User: The target is a DinB family protein from the Terrabacteria group.

Target sequence: MSDAACERKIALLRASWTYFDEVASRVSAELRKGPRGGGRDRDKIVRHANGAEIQEFAKKVGINTPHDAWRRPEDLRAHREAYCAAIREYNSRGAWARTWTVQYVIRHSAYHMLDHAWEMEDRDLSDGS

Starting nanobody, numbered sequentially along the chain: QVQLVESGGGLVQPGGSLRLSCAASGFSIGSISVIQLGWFRQAPGQGLEAVAAIIPDDGSTYYADSVKGRFTISRDNSKNTLYLQMNSLRAEDTAVYYCAANTELRRYSDKPWDYWGQGTLVTVSS

Co-folded model of the target and the binder:
């Protein structure tokens, strides 16, 4: 894709991180259970969302971040900057991210963050919901 | 029901050319819901290799390094068909070739390639 299109998609990915982090900071630690009594609480969702990005998505563009980096805010920030830089580099070469296109890496990363942010927000118990 | 059906495989001499077709049904390849279209191949005793992809949104293309400059991915939305033009064929291009797609028709999938054809055999032999 063009550099301009790549930057627009990266901007959407960054917005998904901002929204996810904001939601995680304000929802209750315990979340409303589903109709069958199931569902992960906040901290497991946060671990899963950041863990999938670190261990699966970012590795496809050559980023190797320690599995627990999401526990430290500065390490997560550094990971996210390295991830954006790698996305740009792969796009500039027209390179495959293994069997993924660069467009799909960005799209899937952003979708995964938004999906879990909405999950937490919809199940939040902070205001008597 | 989504289907992808490859055709155009066969036996060809080294240096020859072949055009593969992938007829889509159950969705329009020109739809805004189509995320990506591509070709994969599997040689005897080898794993699956990504060969080429096209992104309908902006027309971006991807190629394996081994086929860059020799293969061209294209599509004809009016015929609902994806193509792979293979030129300057070599023995190492011998494989079963698969057409693949990702569409928004299949929600809740985290896989970049949701639909696959049955494959068409290409043999490059003198």
């Amino acid at each position: 894709m063009s550099d301009a299109a790549c930057e627009r998609k990266i901007a959407l990915l960054r917005a998904s991180w901002t929204y996810f982090d904001e939601v995680a900071s304000r929802v209750s630690a315990e979340l409303r259970k589903g109709p069958r009594g199931g569902g992960r609480d906040r901290d497991k969702i946060v671990r899963h969302a950041n863990g999938a990005e670190i261990q699966e998505f970012a590795k496809k563009v050559g980023i190797n971040t320690p599995h627990d980096a999401w526990r430290r805010p500065e390490d997560l920030r550094a990971h996210r900057e390295a991830y954006c830089a790698a996305i740009r580099e792969y796009n500039s070469r027209g390179a495959w991210a293994r069997t993924w296109t660069v467009q799909y890496v960005i799209r899937h990363s952003a979708y995964h963050m938004l999906d879990h942010a909405w999950e937490m927000e919809d199940r939040d118990l902070s205001d008597g919901s | 029901q989504v289907q992808l059906v490859e055709s155009g495989g066969g036996l060809v001499q080294p240096g020859g050319s072949l055009r593969l077709s992938c007829a889509a049904s159950g969705f329009s390849i020109g739809s805004i819901s189509v995320i990506q279209l591509g070709w994969f191949r599997q040689a005897p005793g080898q794993g699956l290799e990504a060969v080429a992809a096209i992104i309908p949104d902006d027309g971006s293309t991807y190629y394996a390094d081994s086929v860059k400059g020799r293969f061209t991915i294209s599509r004809d939305n009016s015929k609902n068909t994806l193509y792979l033009q293979m030129n300057s064929l070599r023995a190492e291009d011998t494989a079963v070739y698969y057409c693949a797609a990702n569409t928004e028709l299949r929600r809740y999938s985290d896989k970049p390639w949701d639909y696959w054809g049955q494959g068409t055999l290409v043999t490059v032999s003198s």

All structures and binding effects here are computed, and would take experiments to confirm.

What does D110->G in the binder's CDR3 do?

Expert: It gives a large predicted gain, and this candidate becomes the parent sequence. D110 only grazes target W100, Y104 and H108, and glycine still brushes the latter two. Nearby, binder Y108 gains a hydrogen bond to target Y104. Trading a little-used side chain for backbone flexibility may let the loop settle against the target helix.

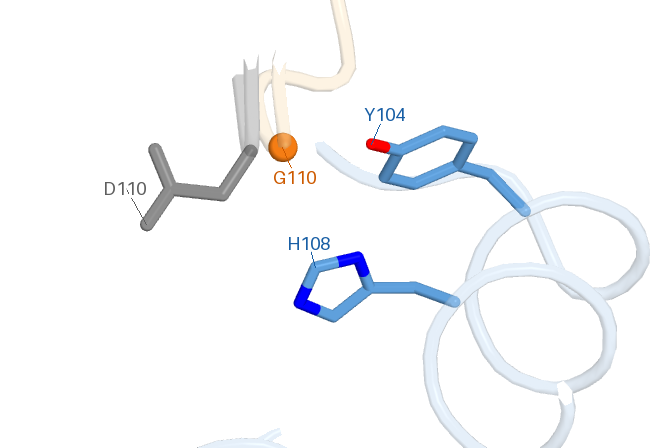
D110->G, with the old side chain in gray, the new residue in orange, and target Y104 and H108 in blue. Dashes in these pictures mark polar contacts in a single prediction; the discussion ignores those that don't recur across predictions.

User: What about A53->V in CDR2?

Expert: The calculation strongly disfavors it. A53 rests against target W96, and with valine no reliable binding pose emerges. The space beside the tryptophan is probably too tight for a branched side chain, so alanine stays.

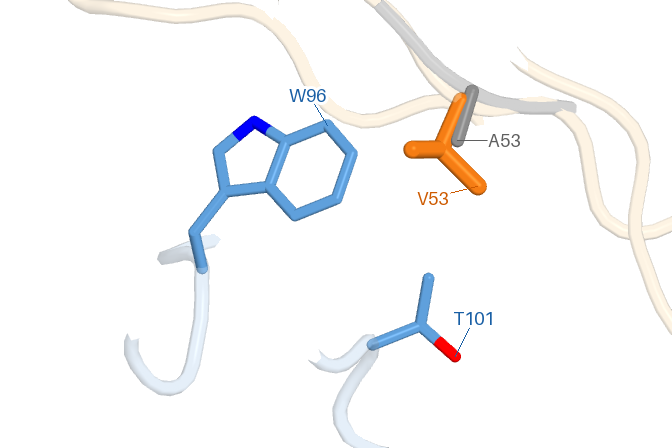
A53->V laid onto the parent's pose, with target W96 and T101.

User: How does S60->L, also in CDR2, fare?

Expert: It brings a large predicted loss. S60 hydrogen-bonds to target Q103 and the backbone of target M1. Leucine's side chain can form neither bond, a plausible cause, although the candidate cannot be placed on the target with confidence.

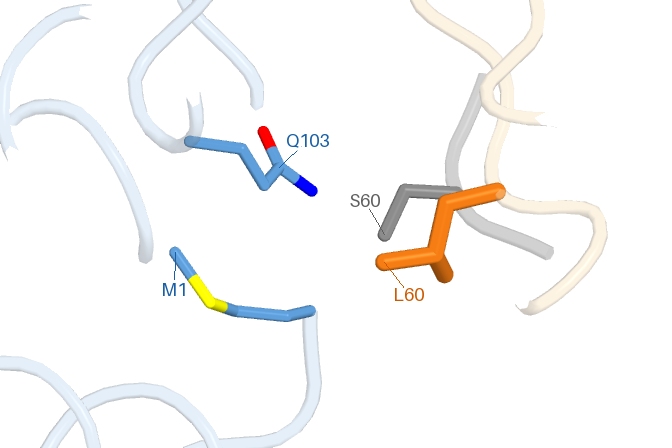
S60->L beside target M1 and Q103.

User: And S60->W at the same position?

Expert: This is strongly disfavored too. Tryptophan lies against target M1, but both serine hydrogen bonds disappear, as does one from binder D58 to target Q103. Together, the two mutations suggest that this site needs a small polar group.

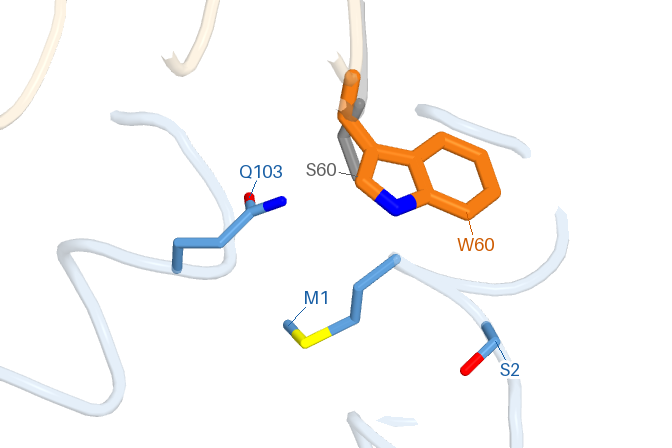
S60->W with target M1, S2 and Q103.

User: What happens with D57->E in CDR2?

Expert: The calculation favors it, and E57 joins G110 in the parent sequence. Both acids form a salt bridge with K9 on a target helix, so the contacts alone do not explain the difference. Glutamate's extra methylene may let it reach the lysine more comfortably.

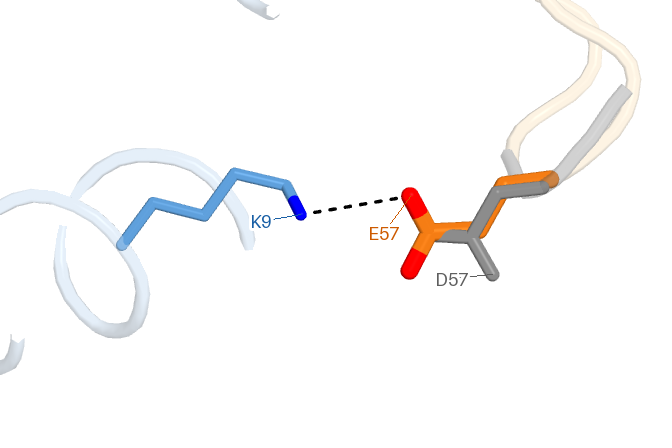
D57->E and target K9.

User: How about Y62->N in CDR2?

Expert: The predicted loss is large. Y62 spreads across target G94, A95, W96, T101 and Q103, hydrogen-bonding to Q103 and the V102 backbone. Asparagine reaches only G94 and W96. Binder D58 also loses target M1 and Q103, and binder S60 its bond to M1. New contacts, from binder F40 to target W96 and binder K68 to the target R93 backbone, apparently cannot replace the broad aromatic ring and its hydroxyl.

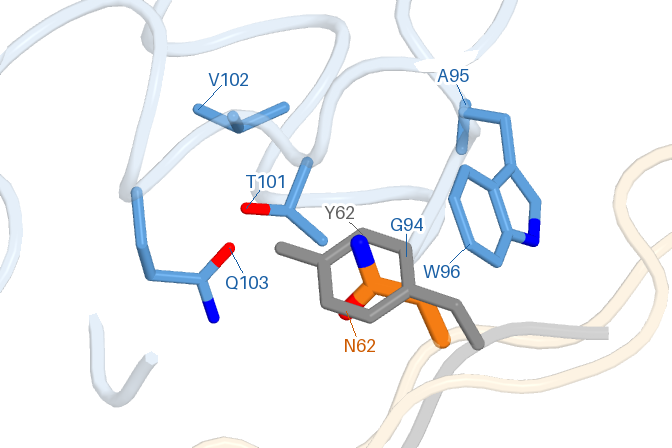
Y62->N among target G94, A95, W96, T101, V102 and Q103.

User: What does P112->Y in CDR3 do?

Expert: It is heavily disfavored. Proline nestles against target W100 and Y104, whereas tyrosine only skims T99 and W100. Binder K111 loses its backbone hydrogen bond to target Y104, and binder D58 loses target M1 and Q103. The compact, rigid proline probably holds CDR3 in a shape that fits.

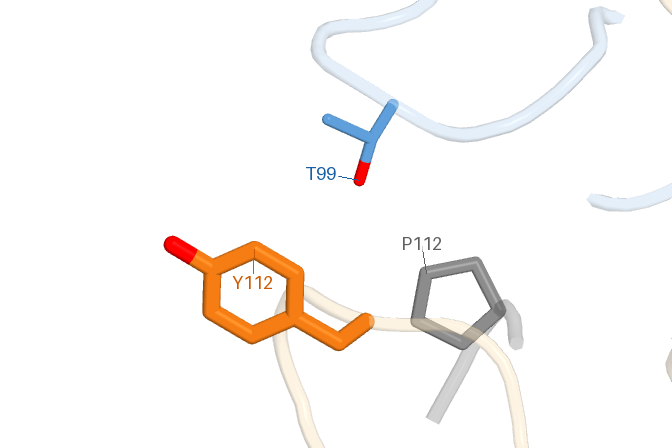
P112->Y near target T99, with the old binder laid onto the new pose.

User: Back at binder position 57, what about E57->N?

Expert: A loss is predicted, so glutamate stays. The salt bridge to target K9 vanishes and asparagine finds no lasting partner, though binder F40 picks up contact with target W96. Since both acids pair with the lysine and the neutral amide does not, negative charge appears to matter.

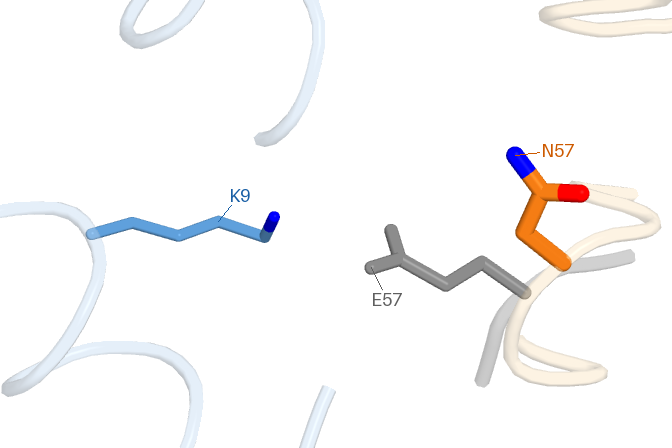
E57->N and target K9.

User: How does K111->F in CDR3 compare with the parent sequence?

Expert: It is disfavored. K111 hydrogen-bonds to target Y104 through its backbone. Phenylalanine instead leans on target T99, and binder Y108 no longer lies against target H108. The new ring may draw the loop away from the helix.

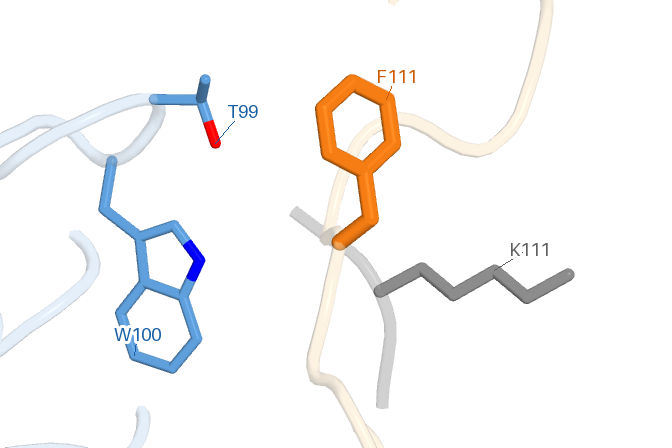
K111->F near target T99 and W100, with the old binder laid onto the new pose.

User: What if G110->D restores the starting residue in CDR3?

Expert: That produces a predicted loss, and glycine is kept. In the current parent, the G110 backbone hydrogen-bonds to target Y104, while aspartate merely brushes target W100 and H108. Binder S109 takes up a backbone bond to Y104, and binder D58 loses contact with target M1. The result agrees with the earlier swap and again suggests that this loop benefits from glycine's flexibility.

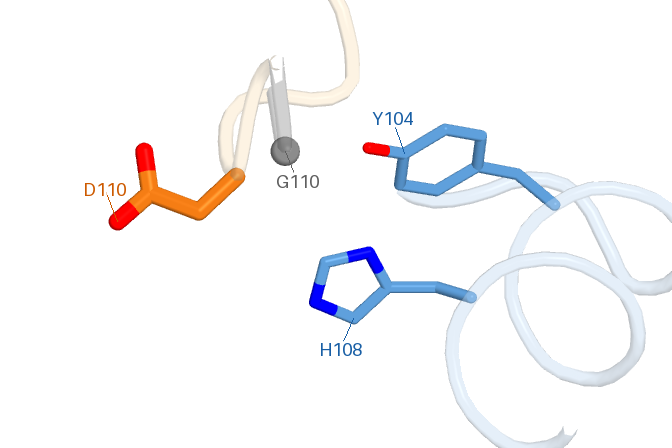
G110->D beside target Y104 and H108.

User: And E104->Y in the binder's CDR3?

Expert: The calculation disfavors this candidate. Binder E104 forms a salt bridge with R107 on the target helix. Tyrosine still lies against that arginine, but a neutral ring seems a poorer partner than an opposite charge.

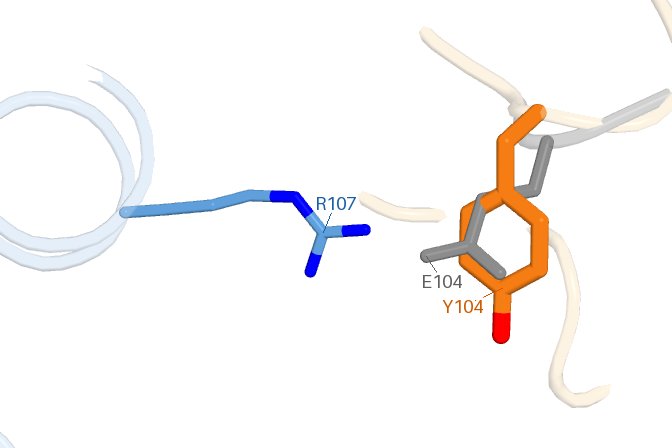
Binder E104->Y and target R107.

User: What is the effect of D58->A in CDR2?

Expert: It is a large predicted loss. D58 touches target M1 and hydrogen-bonds to target Q103, and the alanine candidate has no dependable pose to compare. The aspartate might matter through those contacts or by supporting the shape of CDR2, so the cause remains uncertain.

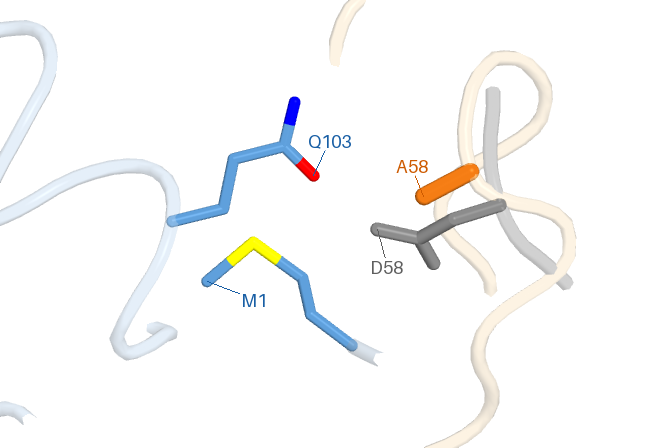
D58->A with target M1 and Q103.

User: What about I35->F in CDR1?

Expert: This mutation is favored and enters the parent sequence. Isoleucine contacts only target R107, while phenylalanine covers Q103, Y104 and R107, probably filling more of the helix surface. Binder F40 gains contact with target W96, and binder Y62 with target V102. Binder D58 loses its contacts with M1 and Q103, which suggests that they alone do not explain the D58->A result.

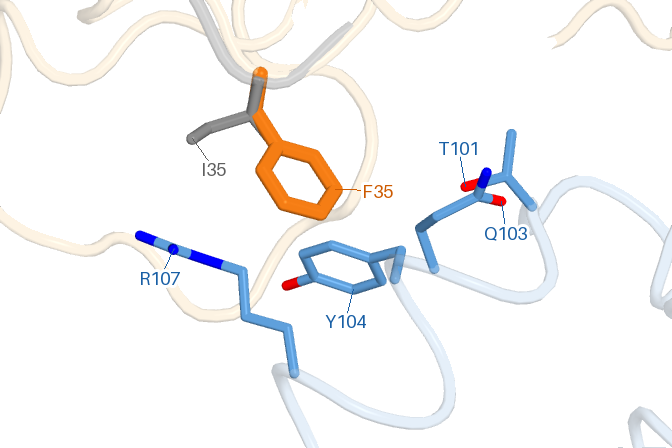
I35->F with target T101, Q103, Y104 and R107.

User: How does Y62->K in CDR2 fare?

Expert: The calculation strongly disfavors it. Lysine keeps contact with target W96 and T101 and a hydrogen bond to Q103, but gives up G94, A95 and V102. Binder F40 loses target W96 and binder S60 its bond to target M1, although binder D58 regains Q103. As with asparagine, partial coverage seems unable to substitute for tyrosine's flat ring.

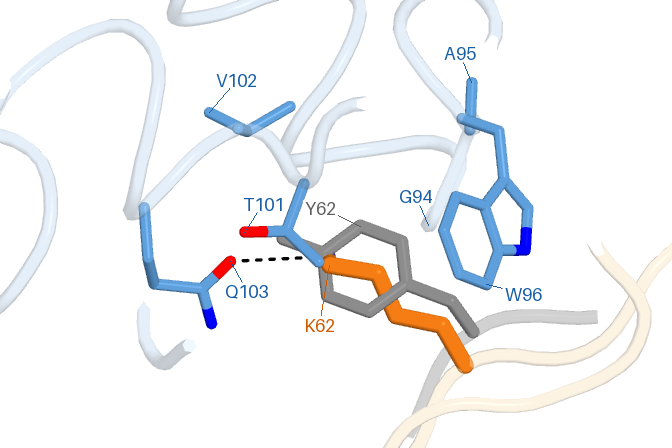
Y62->K among target G94, A95, W96, T101, V102 and Q103.

User: What does P112->Y do now that the parent carries F35?

Expert: Again a large loss is predicted. This time tyrosine keeps proline's partners, target W100 and Y104, adds T99, and hydrogen-bonds to the backbone of T99, W100 and T101. However, binder F40 loses target W96 and T99, and binder W113 loses W96. In both backgrounds, tyrosine appears to disturb the surrounding interface, whatever contacts it makes itself.

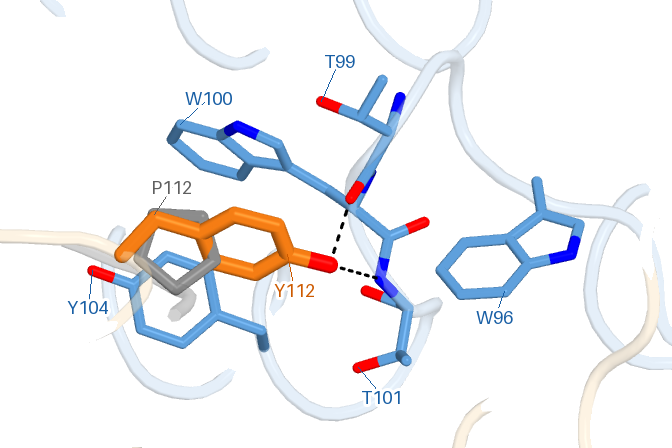
P112->Y with target W96, T99, W100, T101 and Y104.

User: Which candidate is best overall?

Expert: The one carrying I35->F/D57->E/D110->G, which shows a large predicted gain over the start and a confidently modelled interface.

Its sequence: QVQLVESGGGLVQPGGSLRLSCAASGFSIGSISVFQLGWFRQAPGQGLEAVAAIIPEDGSTYYADSVKGRFTISRDNSKNTLYLQMNSLRAEDTAVYYCAANTELRRYSGKPWDYWGQGTLVTVSS

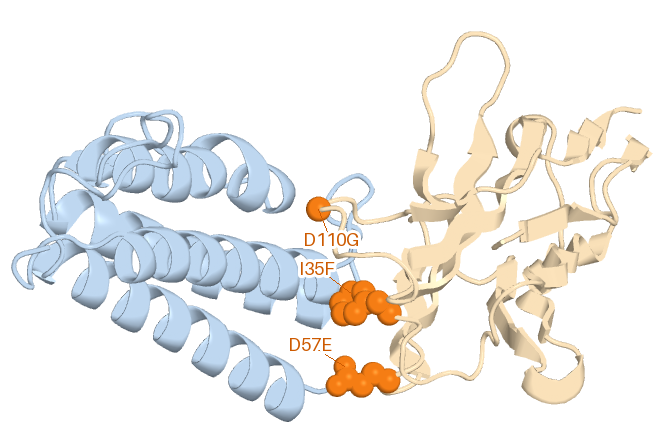
The whole final complex, with the target in pale blue, the binder in pale orange, and side chains that differ from the start as orange spheres.

User: What does this target want from a binder?

Expert: The predictions favor covering the target loop from G94 to T101 and the helix that follows it. Aromatic binder residues carry much of this: Y62 spans loop and helix, F35 and Y108 lie on the helix, and F40 and W113 meet target W96 alongside the small A50 and A53. Binder Q36 hydrogen-bonds to target T101, and binder I55 rests on T101 and Q103.

They also favor acids facing the target's basic residues, with binder E57 at target K9 and binder E104 at target R107, and a small hydroxyl at binder position 60. In CDR3, flexible G110 and rigid P112 flank K111, an arrangement that appears to position backbone hydrogen bonds to target Y104. Binder D58 is worth keeping, though its role is unclear.

On the binder, the calculations argue against added bulk at 53 or 60, neutral replacements for the acids at 57, 58 or 104, aspartate at 110, aromatic rings at 111 or 112, and giving up the tyrosine at 62.